# Sequence changes in a minibinder against 5'-nucleotidase

This site on an amniote 5'-nucleotidase combines strand edges that need hydrogen-bond partners with aliphatic side chains that need cover, all bordered by charged residues. A 74-residue minibinder has to accommodate these together.

Target: MEPALPGGLAHYGALGNHEFDNGPEGLIDPLLKKARFPILSANIKAKGPLASQISGLYFSYKNLSVGGEVVGIVGYTSKETPFLSNPGTNLVFEDEITALQLEVDKLKTLNVNKIIALGHSGFEMDKLIAQKVKGVDVVVGGHSNTFLYTGRPV

Starting binder: SARRELEAISFDARGNPRRVRVVPSDENGATLVDFPGPASRLLSVRVLSAGADELVAEVRAGDNVLSFRLRRER

Co-folded model of the target and the binder:
């Protein structure tokens, strides 16, 4: 489903493992090619013939300006996706924490004011990302019936 | 499209869940906002507003839409 963008504010998307159920071909068309907003993943790398086919259809991160702030959004995808779905052999799923830390470090050198990590790696990994990736202000995770917050006490 | 301000759940030292006002943290870790609901497809976020001490965002998965506000404690 491709949400319509109201009022000039853009959406940014992250891939769950089920987006790979129809193989890399189904990921590329229709999902990535028909996306109406940027699709983000910092920890997926394409190789072989797929690299040229998917080039430019997804990004590691995007920055946006909101209210005088620069907000960086960095995507991540479960590295267990090859065991849960059908991504094929030409998509490599790197460790979420390692890949996110690299992108966050890059964004910090660009003076990005707020960093959102957006992803679908499951409750336990989302918690680890929130605890371990330094420089991220908020992790927005999906896939859980549970609200989870590890912020400072009021 | 209904929007709701989200209270996050944090865990105390004994592991019991508690509802707390969600605030950005620059100490030992990031705030986690876990989108509820089992019928998600593509997860997306839209930043509605941001300031020095505040971030307001909307999260969407399929037909489920939630919003949250994070504020920095002083």
């Amino acid at each position: 489903m491709e949400p319509a963008l109201p009022g000039g504010l853009a959406h940014y998307g992250a891939l769950g493992n089920h987006e790979f159920d129809n193989g890399p071909e189904g990921l590329i068309d229709p999902l990535l090619k028909k996306a109406r907003f940027p699709i983000l993943s910092a920890n997926i790398k394409a190789k072989g013939p797929l690299a040229s086919q998917i080039s430019g259809l997804y990004f590691s991160y995007k920055n946006l300006s909101v209210g005088g702030e620069v907000v960086g959004i960095v995507g991540y995808t479960s590295k267990e996706t090859p065991f849960l779905s059908n991504p094929g052999t030409n998509l490599v799923f790197e460790d979420e924490i390692t890949a996110l830390q690299l992108e966050v470090d890059k964004l910090k050198t660009l003076n990005v004011n707020k960093i959102i990590a957006l992803g679908h790696s499951g409750f336990e990994m989302d918690k680890l990302i929130a605890q371990k990736v330094k420089g991220v202000d908020v992790v927005v995770g999906g896939h859980s019936n549970t609200f989870l917050y590890t912020g400072r006490p009021v | 499209s209904a929007r709701r301000e989200l209270e996050a759940i944090s865990f105390d030292a004994r592991g019991n869940p508690r509802r707390v006002r969600v605030v950005p943290s620059d100490e030992n870790g990031a705030t986690l906002v876990d989108f509820p609901g089992p019928a998600s497809r593509l997860l997306s976020v839209r930043v509605l507003s941001a300031g020095a001490d505040e971030l307001v965002a909307e999260v969407r998965a399929g037909d489920n839409v939630l919003s949250f506000r994070l504020r920095r404690e002083r």

Structures and outcomes alike come from computation, not experiment. Every substitution is made in the binder and judged against the current lead, initially the starting sequence.

## Trial 1: F35E and A52R

Binder F35 pairs its backbone with target G141, and the backbone of loop residue A52 hydrogen-bonds to target K114. Upon substitution, the complex is predicted to form less readily. R52 keeps its bond, but E35 bonds to target N145 instead. The pose shifts and binder T31 unpairs from target D137, so disturbed strand pairing may be responsible.

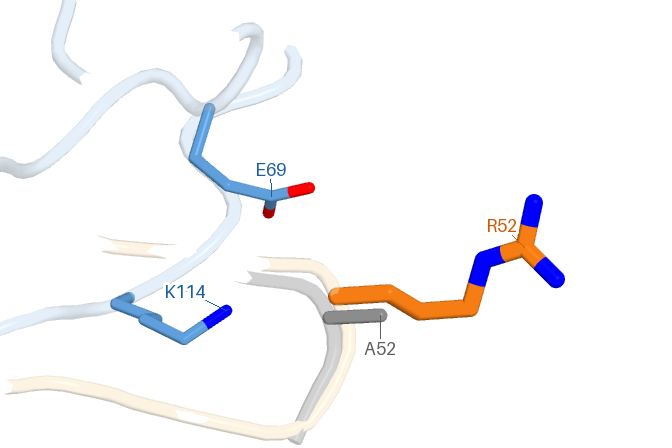
A52R beside target E69 and K114, with the old side chain gray, the new one orange and target residues blue. Here and below, any dashes link polar atoms that lie close in one sampled model; some don't hold up in repeat predictions, and the text doesn't count them.

## Trial 2: L32I and F35Q

In binder strand 3, L32 rests against target D126, K127 and V139, while F35 pairs with G141. The variant shows parity with the current lead in predicted affinity and is set aside. I32 retains only K127, and Q35 grazes S144. New contacts with target Q131 and H143 may compensate.

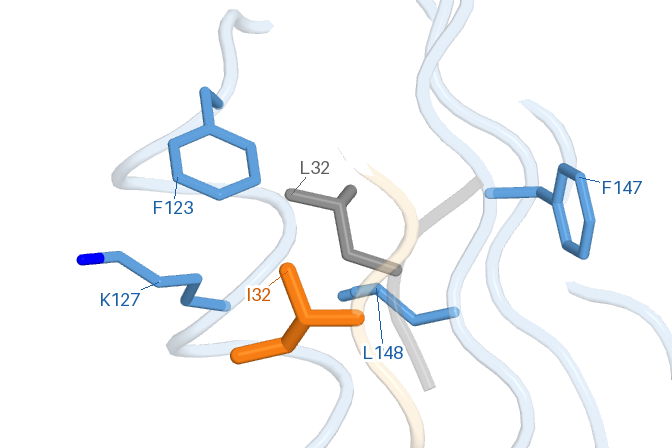
L32I near target F123, K127, F147 and L148, with the old binder overlaid on the new pose.

## Trial 3: L55I and R60F

In binder strand 5, L55 contacts target K114 and I116, and R60 brushes H11. Modelled in complex, the variant seems a stronger binder and becomes the current lead. I55 keeps K114, F60 lies against H11, and binder R4 gains a salt bridge to target D137. Ring packing or the new charge pair could contribute.

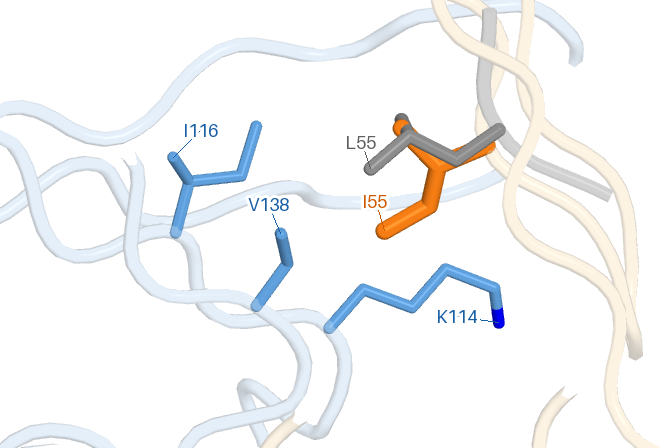
L55I with target K114, I116 and V138.

## Trial 4: V45L, F68V and L70F

Binder V45 pairs with target Y12 and contacts I73 and L118. In strand 6, F68 covers target V138 and V140, and L70 meets D137 and V138. With these substitutions, the complex is expected to form less readily. L45 trades I73 for I116, V68 loses steady contact, and F70 takes over the valines. The R4 salt bridge disappears, which may outweigh the repacking.

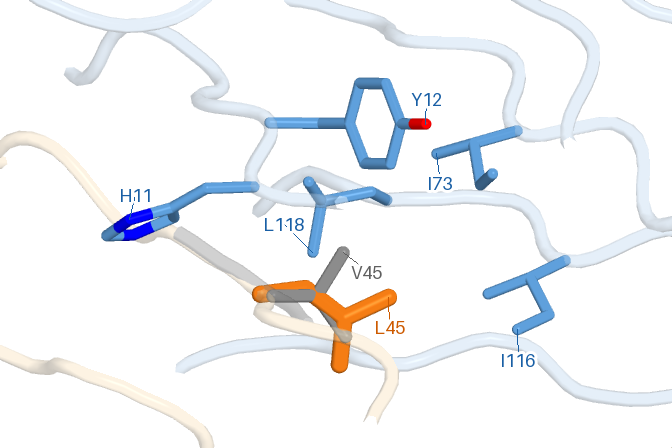
V45L among target H11, Y12, I73, I116 and L118.

## Trial 5: P24I, S40K and L70V

Binder P24 has no steady partner, loop residue S40 skims the target around N17 and H18, and L70 meets D137 and V138. Predicted affinity falls relative to the current lead. I24 stays unengaged and K40 pairs with N17 and H18, but V70 loses D137. The R4 salt bridge vanishes again, hinting that leucine at 70 helps support it.

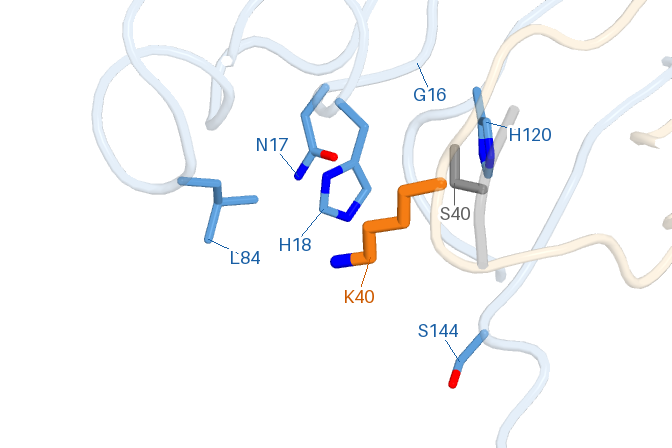
S40K near target N17, H18, H120 and S144.

## Trial 6: V23L, T31A and L43Q

Binder V23 touches target F123, and T31 pairs with D137 and V139. L43, in strand 4, pairs with A14 and contacts L118 and H120. The modelled variant appears to bind more strongly and becomes the current lead.

L23 now also reaches K127, and A31 preserves the pairing. Q43 keeps the leucine's contacts and adds hydrogen bonds to the backbone of target G119 and V140. An amide can satisfy backbone groups that a hydrocarbon cannot, a plausible benefit, though no substitution is tested alone.

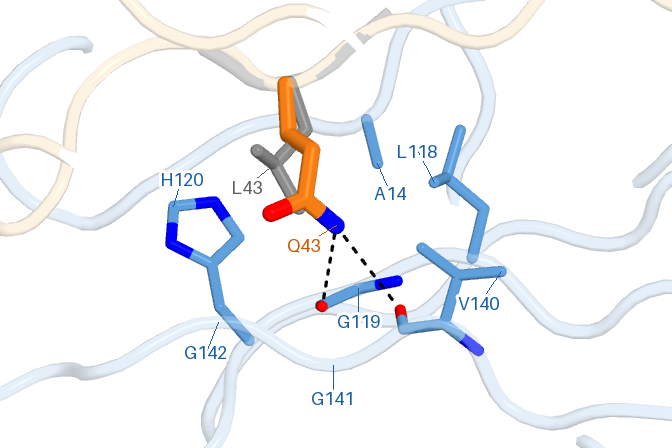
L43Q with target A14, L118, G119, H120 and V140.

## Trial 7: V45W and A52R

Binder V45 sits against target I73 and L118, while A52 now only grazes E69 and K114. Upon substitution, the complex is predicted to form far less readily. No reliable binding geometry emerges, so contacts cannot be read. Tryptophan may be too bulky here, but A52R also featured in the setback of trial 1.

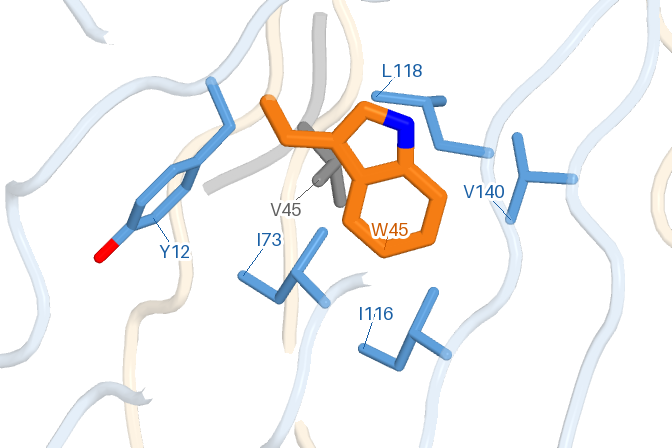
V45W among target Y12, I73, I116, L118 and V140.

## Trial 8: F35W

In the current lead, binder F35 pairs its backbone with target G141 and H143. After F35W, the binder gains predicted affinity and becomes the current lead. W35 makes the same bonds, so the contacts do not explain the gain. An aromatic residue may steady the strand, since the variants with glutamate and glutamine both lost the G141 pairing.

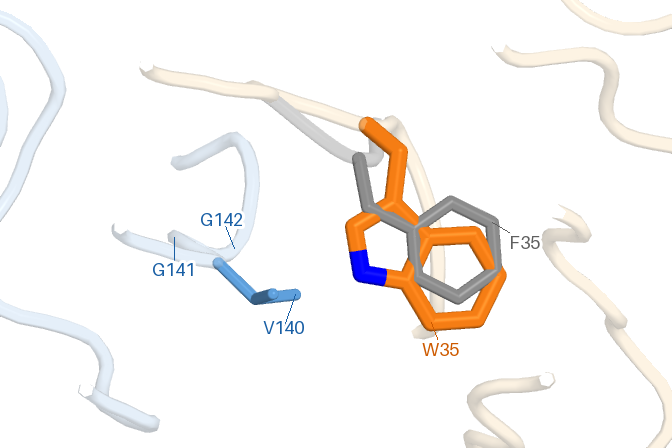
F35W beside target V140, G141 and G142.

## Trial 9: D34S

Binder D34 touches target F123 and lies near the like charge of D126. The modelled D34S variant seems a weaker binder. S34 keeps F123 and removes the apparent repulsion, while binder I55 loses target I116. The cause is unclear, but a nearby like charge evidently does not guarantee that neutralizing it will help.

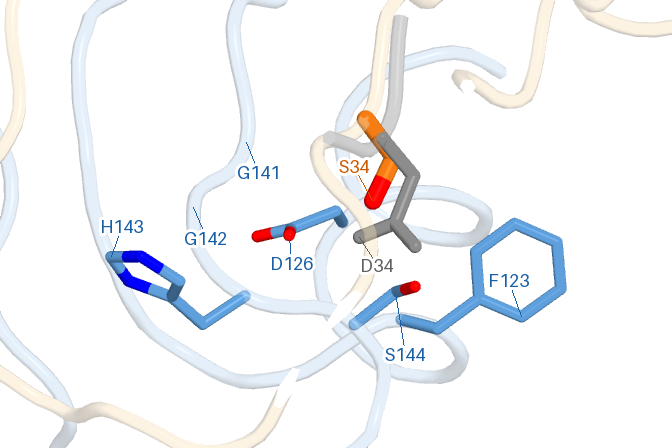
D34S near target F123, D126 and G141 through S144.

## Trial 10: L23H

In binder strand 2, L23 contacts target F123 and K127. Upon L23H, the complex is expected to form about as readily, and the current lead stays. H23 keeps only F123, and binder W35 unpairs from target G141. Neither that bond nor the reach to K127 appears essential.

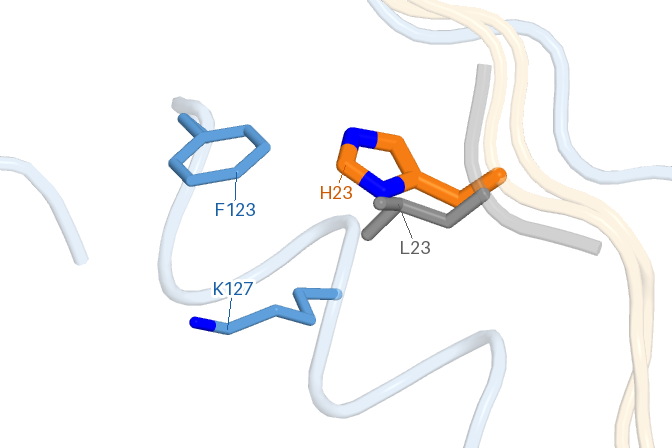
L23H with target F123 and K127.

## Trial 11: V33Y and E54D

Binder V33 pairs with target V139 and G141 and rests on V140, while E54 brushes K114. After both substitutions, predicted affinity drops sharply. Y33 keeps the pairing but contacts V138 instead, and D54 remains peripheral. Binder L6, R21 and L23 lose contacts with target V138, F123 and K127, respectively. The large ring may displace them, although E54D could contribute.

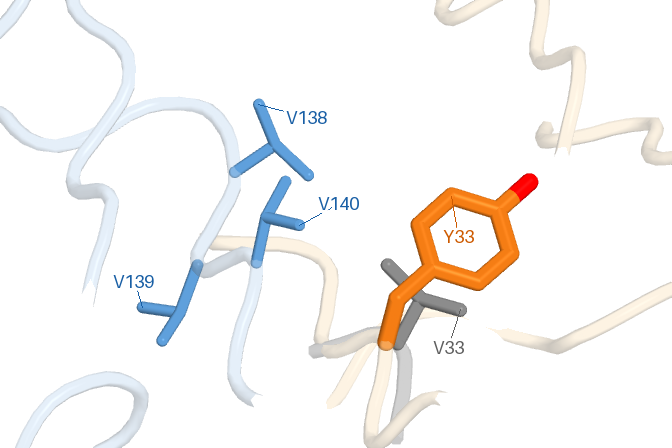
V33Y against target V138, V139 and V140.

## Trial 12: R46L, G51K and R72L

Binder R46 touches target H11, the G51 backbone bonds to K114, and R72 bonds to the N113 backbone and forms a salt bridge with D137. The modelled variant seems no different as a binder and is not retained. L46 spreads over L9, A10 and H11, K51 keeps its bond, and L72 lies against K114 and D137. Added packing may offset the lost polar bonds.

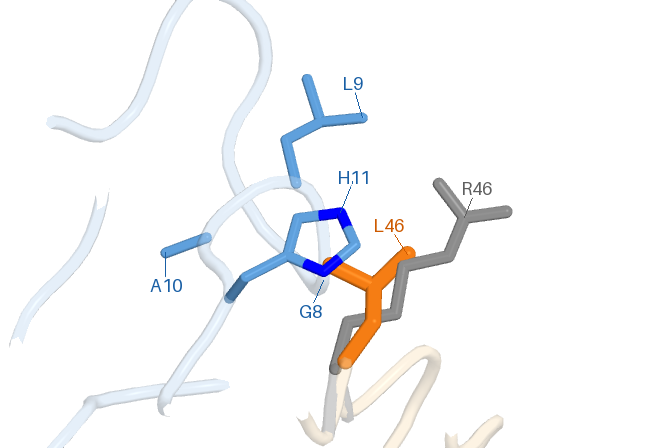
R46L alongside target G8, L9, A10 and H11.

## Trial 13: E54Q and L66F

Binder E54 has only glancing contact with target K114, as does L66 with V140. With both replaced, the complex is predicted to form far less readily. Q54 remains marginal and F66 has no steady partner, while bonds to target N17 and N113 disappear elsewhere. Local contacts hardly explain so large a loss, and the binder's own packing may be disturbed.

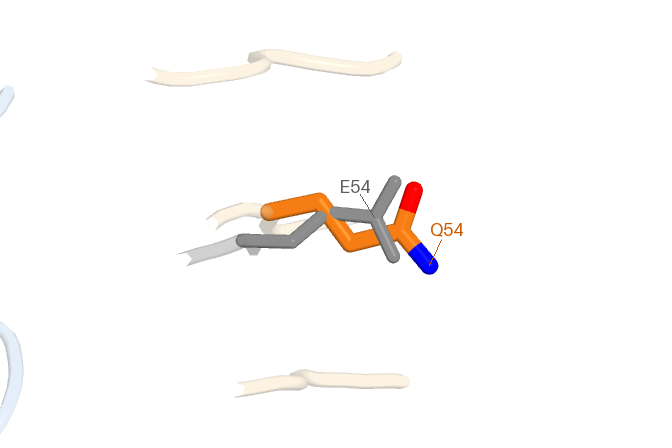
E54Q, with no target residue close enough to be drawn.

## Trial 14: F60R

Binder F60 lies against target H11, and this substitution restores the starting arginine. Predicted affinity stays about level, so F60 remains. R60 only skims H11, and binder S40 and R41 lose contacts at target N17 and H18. The ring seems dispensable here, which suggests, without proving, that L55I mattered more in trial 3.

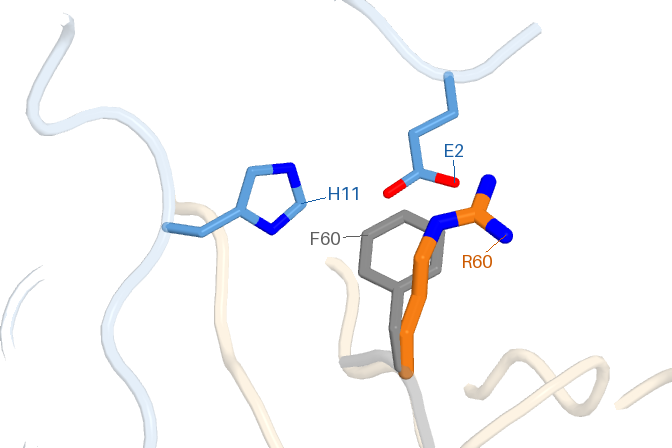
F60R near target E2 and H11.

## Trial 15: A39L

Binder loop residue A39 lightly touches target H18 and H143. The modelled A39L variant appears to bind more weakly. L39 finds no firm packing, and binder S40 and R41 lose their contacts at target N17 and H18. Those losses were tolerated in trial 14, so they alone do not explain this result.

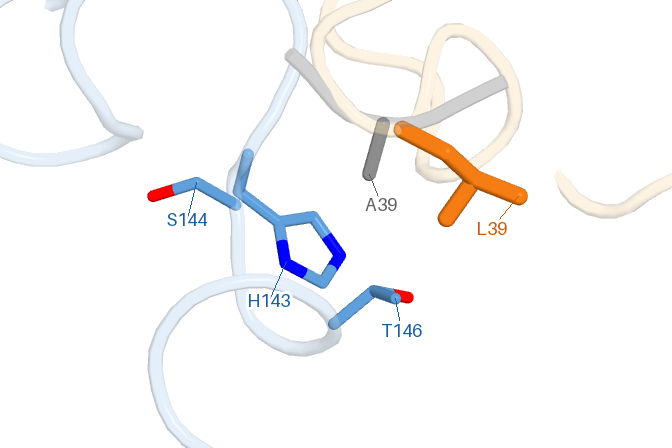
A39L near target H143, S144 and T146.

## Trial 16: G29S and G37A

In the binder's loops, G29 grazes target A130, Q131 and V136, and G37 has no steady partner. Upon substitution, the complex is expected to form about as readily, leaving the current lead in place. S29 remains peripheral and A37 meets G142, while the contacts at target N17 and H18 lapse again. Both positions seem to tolerate small side chains.

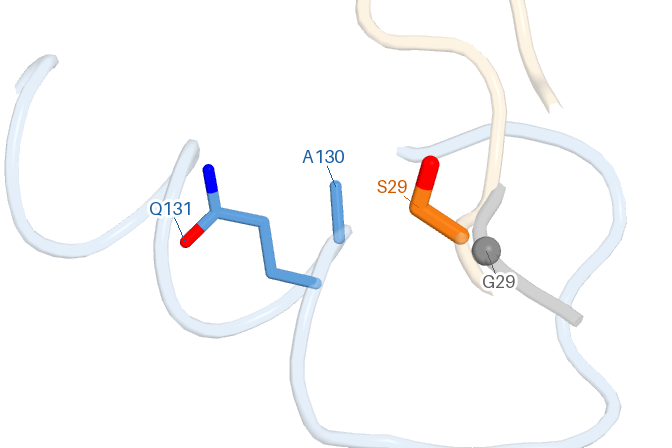
G29S beside target A130 and Q131.

## The resulting design

The best design is that of trial 8, carrying V23L, T31A, F35W, L43Q, L55I and R60F. Its interface is modelled with confidence, and it is predicted to bind far better than the start.

Final binder: SARRELEAISFDARGNPRRVRVLPSDENGAALVDWPGPASRLQSVRVLSAGADEIVAEVFAGDNVLSFRLRRER

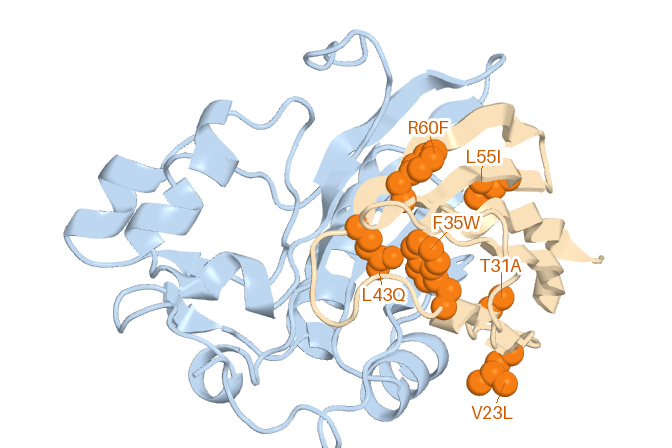
The final complex, with the target pale blue, the binder pale orange and side chains that differ from the start as orange spheres.

## What this target wants from a binder

The predictions favor backbone pairing along two stretches: binder 31, 33 and 35 with target D137 through H143, and binder 43 and 45 with target A14 and Y12. Tryptophan is preferred at 35, the only gain traced to a single substitution. Glutamine at 43, able to bond to target backbone, belongs to a favored combination.

Compact valines at binder 33 and 45 suit the target's aliphatic surface, with I55 near target I116, and F68 and L70 covering target V138 and V140. Binder R4 and R72 complement target D137, though R72 appears replaceable. Binder positions 23, 29, 37, 46, 51 and 60 show some latitude.

The predictions disfavor serine at binder 34 and leucine at 39. On evidence from combined substitutions only, they also argue against large aromatics at 33, 45 and 66, glutamate at 35, arginine at 52, and replacing E54 or L70.